# Edits to a nanobody against a HEPN domain protein

The target was a HEPN domain-containing protein from Methanobacteriaceae: MDEVTALFNKAKNKLKNSKVLYEHGGYGDSVTLSYYAMFLSAKTLLIKRKCKFGKTHQNLIKEFSRVYVHEDTFDYNIYKYLASTQYLREEVDYNPIDRIDERIAKQKINQAEKFIKESEKFI

The starting binder was a nanobody, numbered sequentially along its chain: QVQLQESGGGLVQAGGSLRLSCAVSGITVSTAYMYWYRQAPGKQRELVAIITTSGLTSYADSAKGRFTISRDNTKNTVYLQMDNLKPEDTAVYYCNADKGYDDYWGQGTQVTVSS

Predicted complex (target, then binder):
């Protein structure tokens, strides 16, 4: 199994784990894992094209947008799920008592599903 | 470097209990999502339990009500308490540390449940 396939399978497993946490009321952690599902999918696509990207999450997401959204056909609205979830994840990490409710966690699972499906077009 | 060492496996009669340990070095367990997975012969590796960085726990359906994951931050160790064991719990159990896009695996510990 090559590196791209292995890393993309890791992204899908993050989504599975996000759903497990959601089922048990771990809504903040579910959003965090949904984020990592989308982030790893984007990283996989950059690695597939041998793109170089900065070490921060923000720099990786910026390079992904340039390569796959601006210069290719990755859906812009689906790309925005990753960007918006990164900000939300940071909010949860800095303020652990802030509440992500069931509705938001479910929304991010659905967004991560769409992000993975869109990413599959480029695998 | 990061190392995960599982222990506590063995042979136990159905209905019995075991406690697995995962001793971790090179990272702090409270900074990672910690998982227990298991793999029976001829089957795919499957999730058993999760403990998050905040301490929230979650379990696969097959483990609910019987297994308990816990973490001791002073010993940098994660545990899986397995009660009311059944023959279908027979598997190699693996500890996994997940730090976002980096993850680490132990070598596994065998659990065998006899009828």
């Amino acid at each position: 199994m090559d590196e791209v396939t292995a890393l993309f399978n890791k992204a899908k497993n993050k989504l599975k784990n996000s759903k497990v946490l959601y089922e048990h009321g771990g809504y903040g952690d579910s959003v965090t894992l949904s984020y990592y599902a989308m982030f790893l999918s984007a990283k996989t696509l950059l690695i597939k094209r041998k793109c170089k990207f900065g070490k921060t999450h923000q720099n990786l997401i910026k390079e992904f947008s340039r390569v796959y959204v601006h210069e290719d056909t990755f859906d812009y609205n689906i790309y925005k799920y990753l960007a918006s979830t990164q900000y939300l994840r940071e909010e949860v990490d800095y303020n652990p008592i802030d509440r992500i409710d069931e509705r938001i966690a479910k929304q991010k699972i659905n967004q991560a599903e769409k992000f993975i499906k869109e990413s599959e077009k480029f695998i | 470097q990061v190392q995960l060492q599982e222990s506590g496996g063995g042979l136990v009669q159905a209905g019995g209990s075991l406690r697995l340990s995962c001793a971790v070095s090179g990272i702090t367990v409270s900074t990672a999502y910690m998982y227990w997975y298991r793999q029976a012969p001829g089957k795919q590796r499957e999730l058993v339990a999760i403990i998050t960085t905040s301490g929230l726990t979650s379990y696969a359906d097959s483990a609910k009500g019987r297994f308990t994951i816990s973490r001791d931050n002073t010993k940098n160790t994660v545990y899986l308490q397995m009660d009311n064991l059944k023959p279908e719990d027979t598997a190699v159990y693996y500890c996994n540390a997940d730090k976002g896009y980096d993850d680490y695996w132990g070598q596994g510990t065998q659990v065998t449940v006899s009828s």

All structures and changes in binding described here were computed, not measured.

1. The first edit was Asp103→Thr, in the binder's CDR3, where the aspartate only grazed the target's Lys10. Were the binder to take it on, the predicted result would be essentially no change in binding. Threonine brushed the target's Asn17 instead, apparently trading one marginal contact for another. The starting design remained the parent sequence.

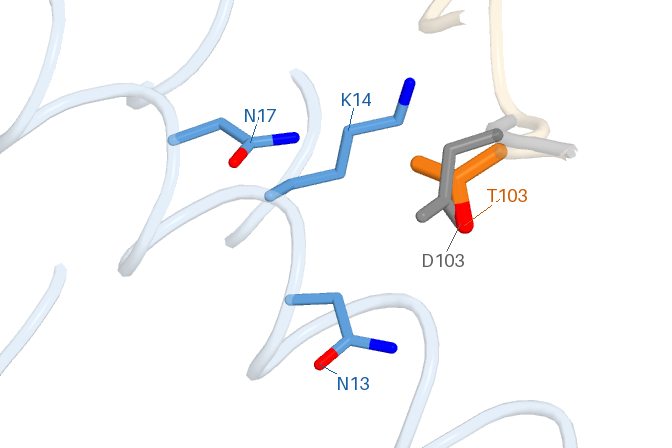
Asp103→Thr near target Asn13, Lys14 and Asn17, with the old binder laid onto the new pose (old side chain gray, new one orange, target residues blue). Dashes in these pictures mark polar contacts in a single prediction; a bond that most other predictions lack is treated as absent in the text.

2. Thr52→Asn/Tyr59→His changed two CDR2 residues at the fringe of the interface: Thr52 lightly touched target Leu21 and Asp29, and Tyr59 target His24. The pair was expected to leave affinity about intact. Asn52 lay against Asp29 and hydrogen-bonded to it, while His59 stayed peripheral. The added bond brought no evident gain, and neither edit was kept.

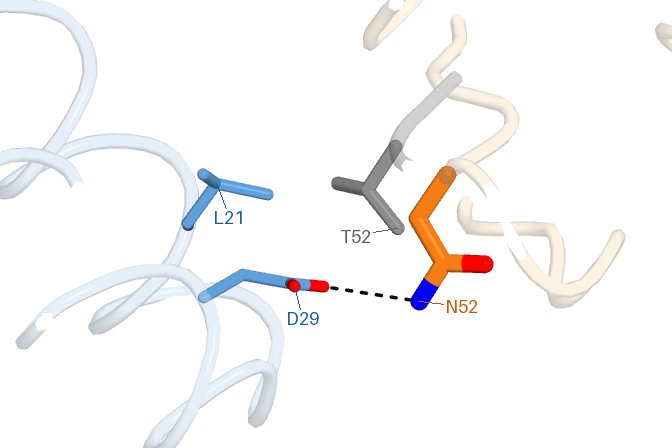
Thr52→Asn beside target Leu21 and Asp29.

3. The binder was altered by Tyr35→Asp/Ser58→Gln. Tyr35, in CDR1, had rested on target Asn17, and Ser58, in CDR2, had touched and hydrogen-bonded to target His24. The predicted grip was greatly loosened, and no reliable pose emerged. Losing the ring or lengthening residue 58 could each have been responsible; both edits were dropped.

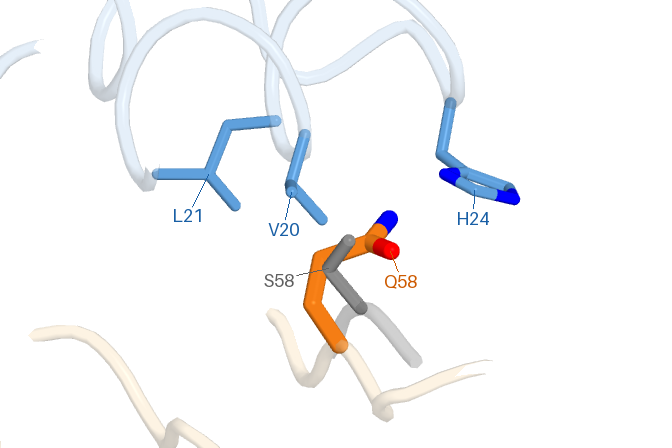
Ser58→Gln with target Val20, Leu21 and His24.

4. Tyr35→Leu/Thr52→Ser replaced the same ring over target Asn17 and trimmed the threonine near target Leu21 and Asp29. With these edits, the predicted result was a large loss of binding. The complex could not be modelled with confidence. Leucine may have been a poor substitute for a flat ring against an amide, although its effect was not separated from the serine's. The parent sequence stood.

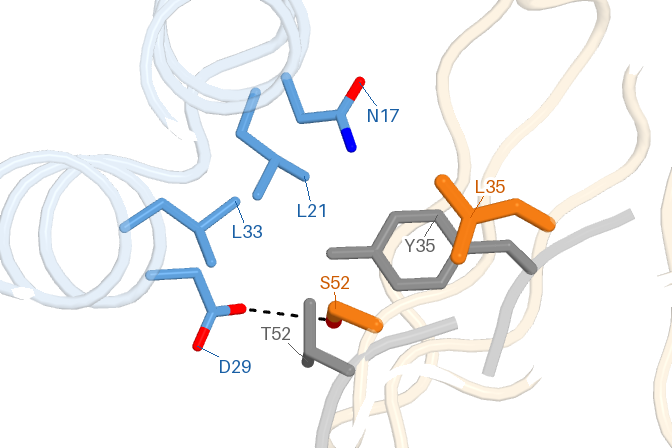
Tyr35→Leu/Thr52→Ser among target Asn17, Leu21, Asp29 and Leu33.

5. Asp98→Glu lengthened a CDR3 side chain that lay against target Lys14 in a salt bridge. This edit was expected to leave affinity much as it was. Glutamate preserved both the contact and the bridge, the flexible lysine presumably accommodating the extra methylene. It was not carried forward.

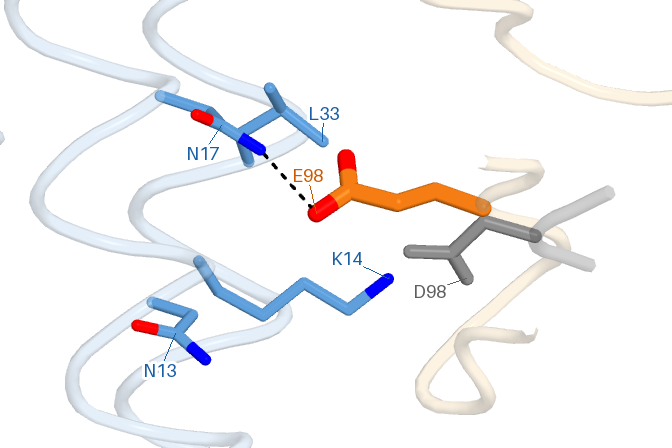
Asp98→Glu with target Asn13, Lys14, Asn17 and Leu33.

6. The binder was next altered by Asp98→Ser, placing a small neutral group where the carboxylate had met target Lys14. Its modelled grip was thereby loosened, and its placement became uncertain. Serine probably gave up the charge attraction with nothing to compensate in this sequence, and it was set aside.

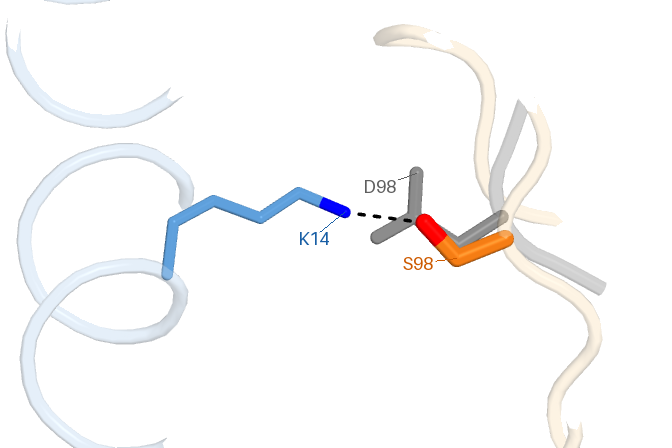
Asp98→Ser beside target Lys14.

7. Asp98→Leu exchanged the same partner of target Lys14 for a hydrocarbon of similar shape. Were the binder to adopt it, the computed result would be a severe loss of binding. No trustworthy pose was found. Besides removing the bridge, leucine may have forced nonpolar bulk against a charged group that prefers water. Asp98 stayed.

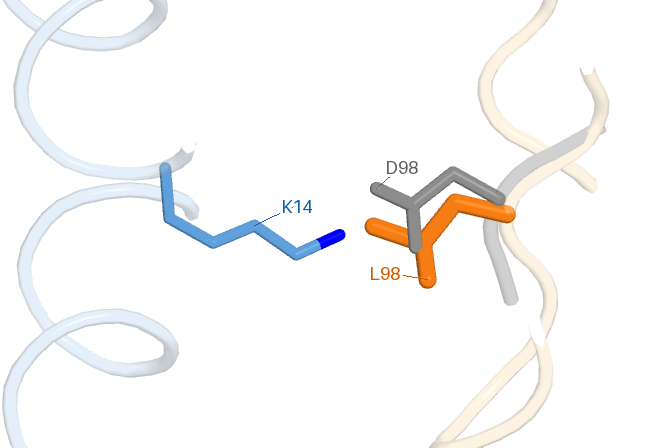
Asp98→Leu near target Lys14, with the variant laid onto the earlier design's pose.

8. Tyr33→Phe removed the hydroxyl from a CDR1 ring that hydrogen-bonded to target Asp29 and lay against Asp29 and Leu33. The edit was expected to raise affinity. Phenylalanine retained both packing partners and added target Leu21 and Thr32, suggesting that a nonpolar ring settled better into this leucine-lined patch. Elsewhere, the binder's framework Tyr37 gained a hydrogen bond to target Asn13 and its Asp103 closed on target Lys10, while its Tyr101 left target Leu40. This variant became the parent sequence.

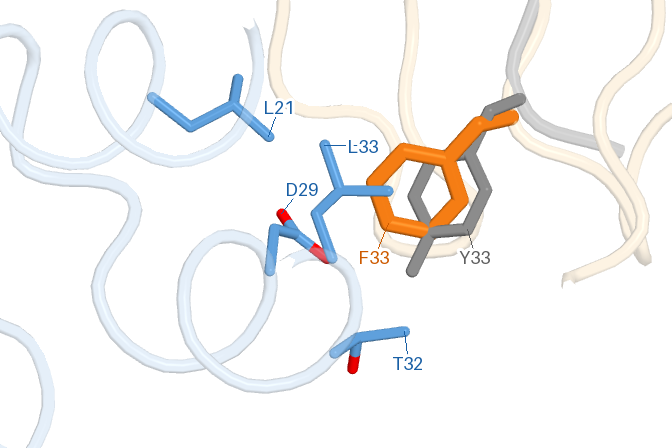
Tyr33→Phe among target Leu21, Asp29, Thr32 and Leu33.

9. The binder was altered by Thr53→Asp/Asp98→Arg. Thr53, in CDR2, had skimmed target Asp29, and Asp98 had paired with target Lys14. The predicted grip was sharply weakened, leaving no dependable pose. Each edit put a charge near a like charge, so either could have caused repulsion. Neither was retained.

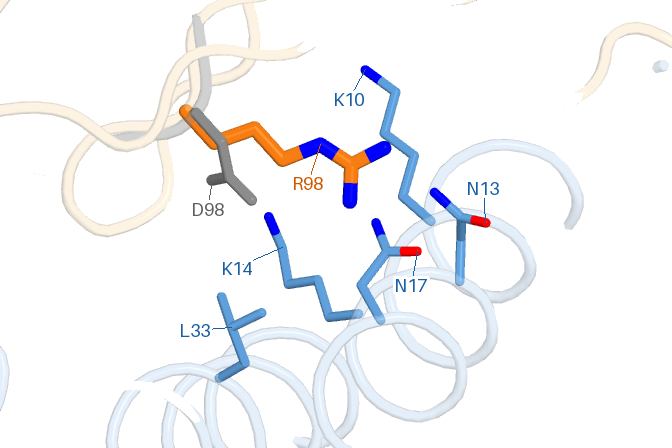
Asp98→Arg near target Lys10, Asn13, Lys14, Asn17 and Leu33, with the variant laid onto the earlier design's pose.

10. Tyr35→Ser, made alone, removed the binder's ring from target Asn17 while retaining a hydroxyl. The predicted result was a large loss of binding, with no well-defined complex. This isolated position 35 as important, probably because the broad ring covered a surface that serine could not reach. The tyrosine was kept.

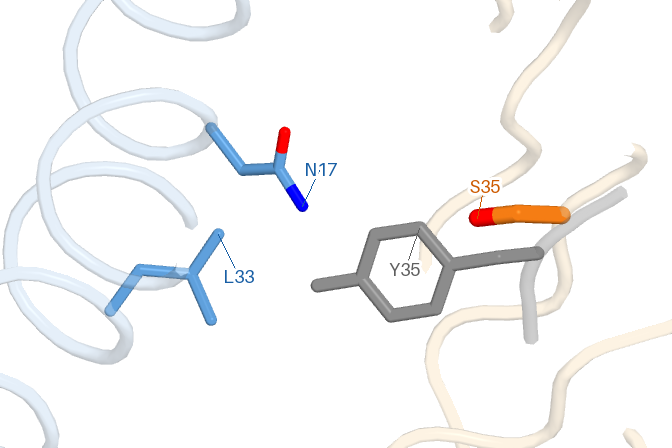
Tyr35→Ser with target Asn17 and Leu33.

11. Tyr59→Phe/Asp103→Trp changed a residue barely in reach of target His24 and an aspartate that, in this parent sequence, formed a salt bridge with target Lys10. The pair was expected to lower affinity. Phe59 remained marginal, Trp103 lay against Lys10 without a charge to offer, and the backbone of the binder's Tyr101 gained a hydrogen bond to that lysine. The lost bridge was the likelier cause, though it was not isolated. Both edits were discarded.

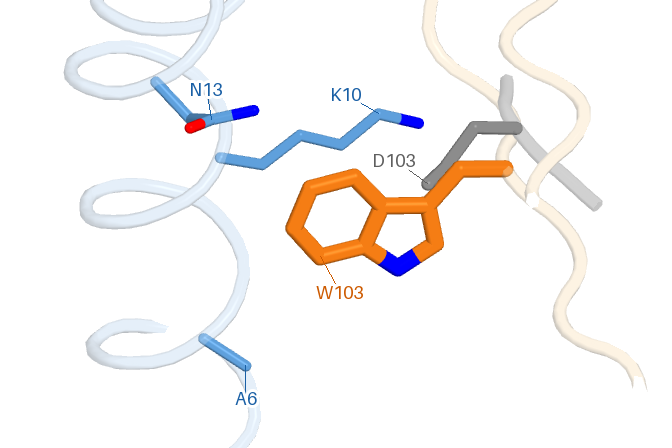
Asp103→Trp with target Ala6, Lys10 and Asn13.

12. The binder was altered by Ser58→Tyr/Asp98→Met, replacing a hydrogen-bond partner of target His24 and the acid facing target Lys14. Its computed grip was loosened considerably, and it could not be placed reliably. Tyrosine may have crowded position 58, and methionine resembled the unfavorable leucine at 98. The parent sequence was unchanged.

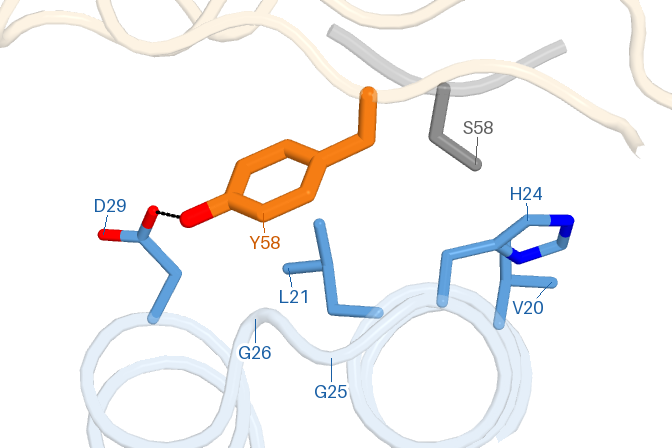
Ser58→Tyr with target Val20, Leu21, His24, Gly25, Gly26 and Asp29.

13. Tyr35→Lys/Leu56→Ile changed the ring over target Asn17 and a CDR2 leucine resting on target Gly26. Were the binder to take on both, the predicted result would be a heavy loss of binding. No convincing pose was obtained. Removing Tyr35 could have sufficed, as it had with serine, so little could be inferred about isoleucine. Neither edit went forward.

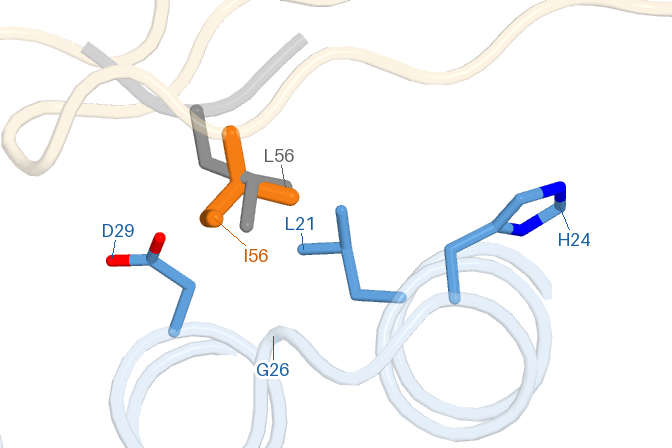
Leu56→Ile near target Leu21, His24, Gly26 and Asp29.

14. Asp103→Gly deleted the binder side chain that contacted and paired with target Lys10. It was expected to lower affinity greatly, and the pose was left unresolved. The lost bridge and a floppier CDR3 were both plausible causes. Threonine had been tolerated here, but in the starting design, where the aspartate scarcely met Lys10. Asp103 was retained.

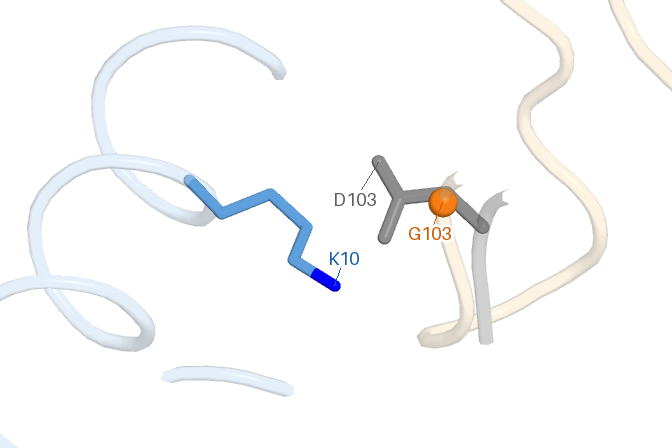
Asp103→Gly beside target Lys10.

15. The binder was altered by Ser54→Arg/Leu56→His, both in CDR2. Ser54 had hydrogen-bonded to target Asp29, and Leu56 had rested on target Gly26. The predicted grip was thereby tightened. Arg54 formed a salt bridge with Asp29 and reached target Val92, touching it and hydrogen-bonding to its backbone; His56 only brushed Gly26 and Asp29. The binder's Leu47 and Ile50 gained contact with target Val20, and Ser58 with target Leu21, although Ser58 lost its bond to His24 and Asp103 its packing on Lys10. The new charge pair was an attractive explanation, but neither edit was tested alone. Both entered the parent sequence.

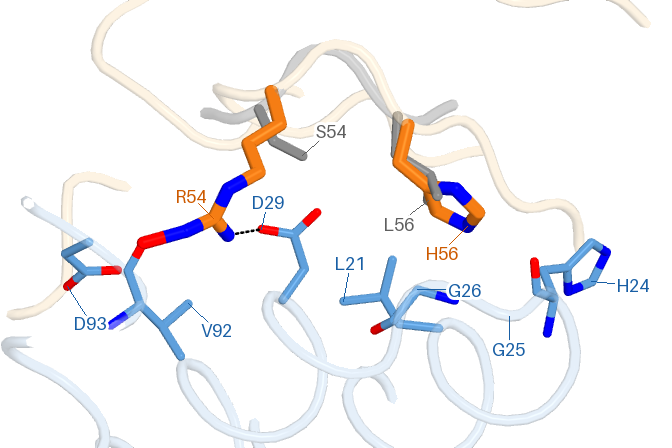
Ser54→Arg/Leu56→His with target Leu21, His24, Gly25, Gly26, Asp29, Val92 and Asp93.

16. Ser58→Ala/Asp98→Gly shortened a serine lying against target Val20, Leu21 and His24 and removed the acid paired with target Lys14. The predicted result was an improvement in binding. Ala58 kept all three neighbors, and its methyl plausibly suited this largely nonpolar patch. Gly98 made no lasting contact, while the binder's Tyr101 moved from target His57 to Lys43, gaining packing and a hydrogen bond there. Glycine may have let CDR3 resettle, but the contacts did not establish why it was tolerated when serine had not been in the starting design. The edits were carried forward together.

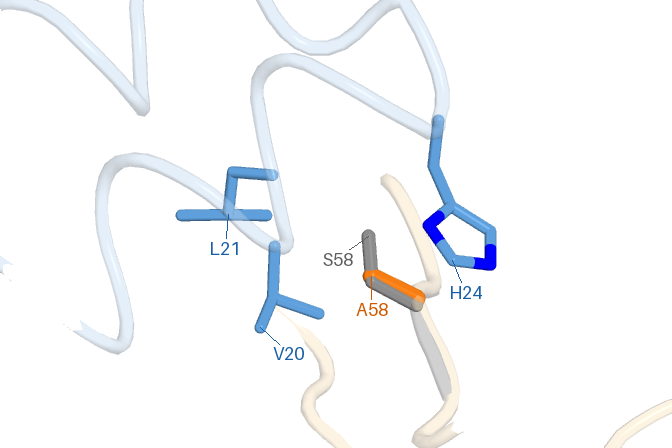
Ser58→Ala against target Val20, Leu21 and His24.

17. Arg54→Leu/Ala58→Asp replaced the binder's salt-bridge partner for target Asp29 and its methyl against target Val20, Leu21 and His24. The pair was expected to lower affinity steeply, and it yielded no credible pose. One edit removed a complementary charge and the other pressed a charge onto nonpolar side chains, so either might have been to blame. Both were rejected.

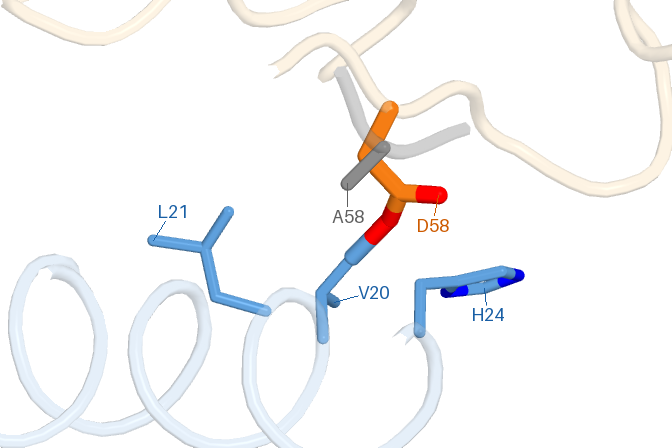
Ala58→Asp with target Val20, Leu21 and His24.

18. The binder was altered by Phe33→Leu/Asp102→Asn. Phe33 had spanned target Leu21, Asp29, Thr32 and Leu33, whereas Asp102, in CDR3, had no steady partner. The modelled grip was much loosened. The binder's new leucine reached only the target's Leu33, and Asn102 remained unengaged. The binder's Thr52 also lost target Leu21, and Arg54 its bridge to Asp29. The missing ring was the more probable cause, since it may have seated the neighboring loop as well. Neither edit was kept.

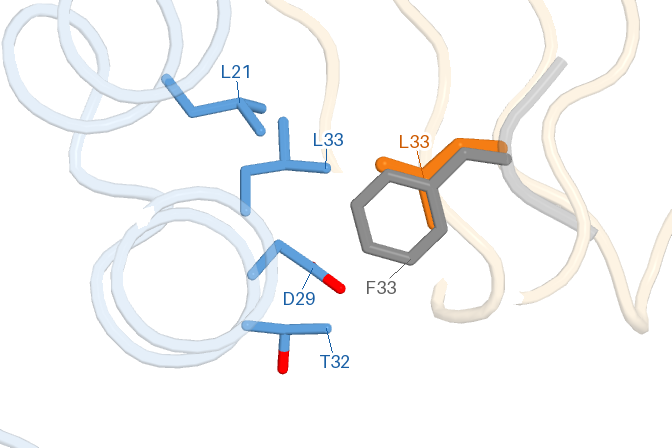
Phe33→Leu among target Leu21, Asp29, Thr32 and Leu33.

The best design overall was variant 16, carrying Tyr33→Phe/Ser54→Arg/Leu56→His/Ser58→Ala/Asp98→Gly. It had a confidently modelled interface and was predicted to bind far better than the starting design.

Its sequence was: QVQLQESGGGLVQAGGSLRLSCAVSGITVSTAFMYWYRQAPGKQRELVAIITTRGHTAYADSAKGRFTISRDNTKNTVYLQMDNLKPEDTAVYYCNAGKGYDDYWGQGTQVTVSS

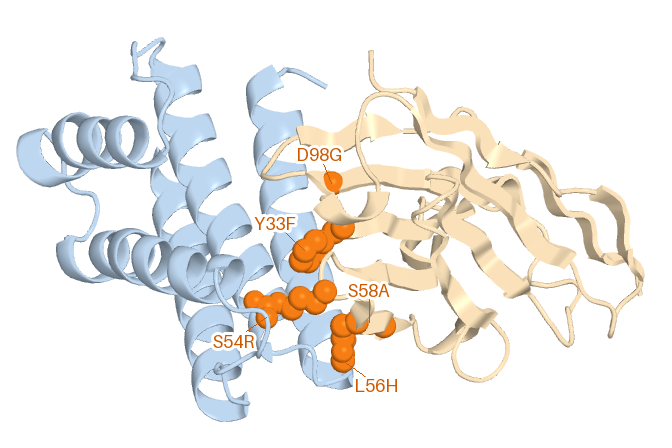
The whole final complex, with the target pale blue, the binder pale orange and the side chains that differ from the start as orange spheres.

Against this target, the predictions favored nonpolar cover for the helical surface around Val20, Leu21 and Leu33. The binder supplied it through a phenylalanine ring at 33, a small alanine at 58, and Leu47 and Ile50. Beside that patch, Tyr35 lay on target Asn17 and Tyr37 hydrogen-bonded to Asn13 and Asn17, while Tyr101 covered target Tyr36, Phe39, Leu40 and Lys43.

Around these contacts, the predictions favored complementary polar groups: Arg54 and Thr52 for target Asp29, His56 for the backbone at target His24 and Gly26, and Asp103 for target Lys10 and Lys14. Position 98 accepted either acid, or glycine in the company of Ala58.

The predictions disfavored replacing Tyr35, stripping the engaged Asp103, and putting serine or leucine at 98. On the less certain evidence of paired edits, they also argued against losing the ring at 33, placing bulk or charge at 58, and setting like charges opposite target Asp29 or Lys14.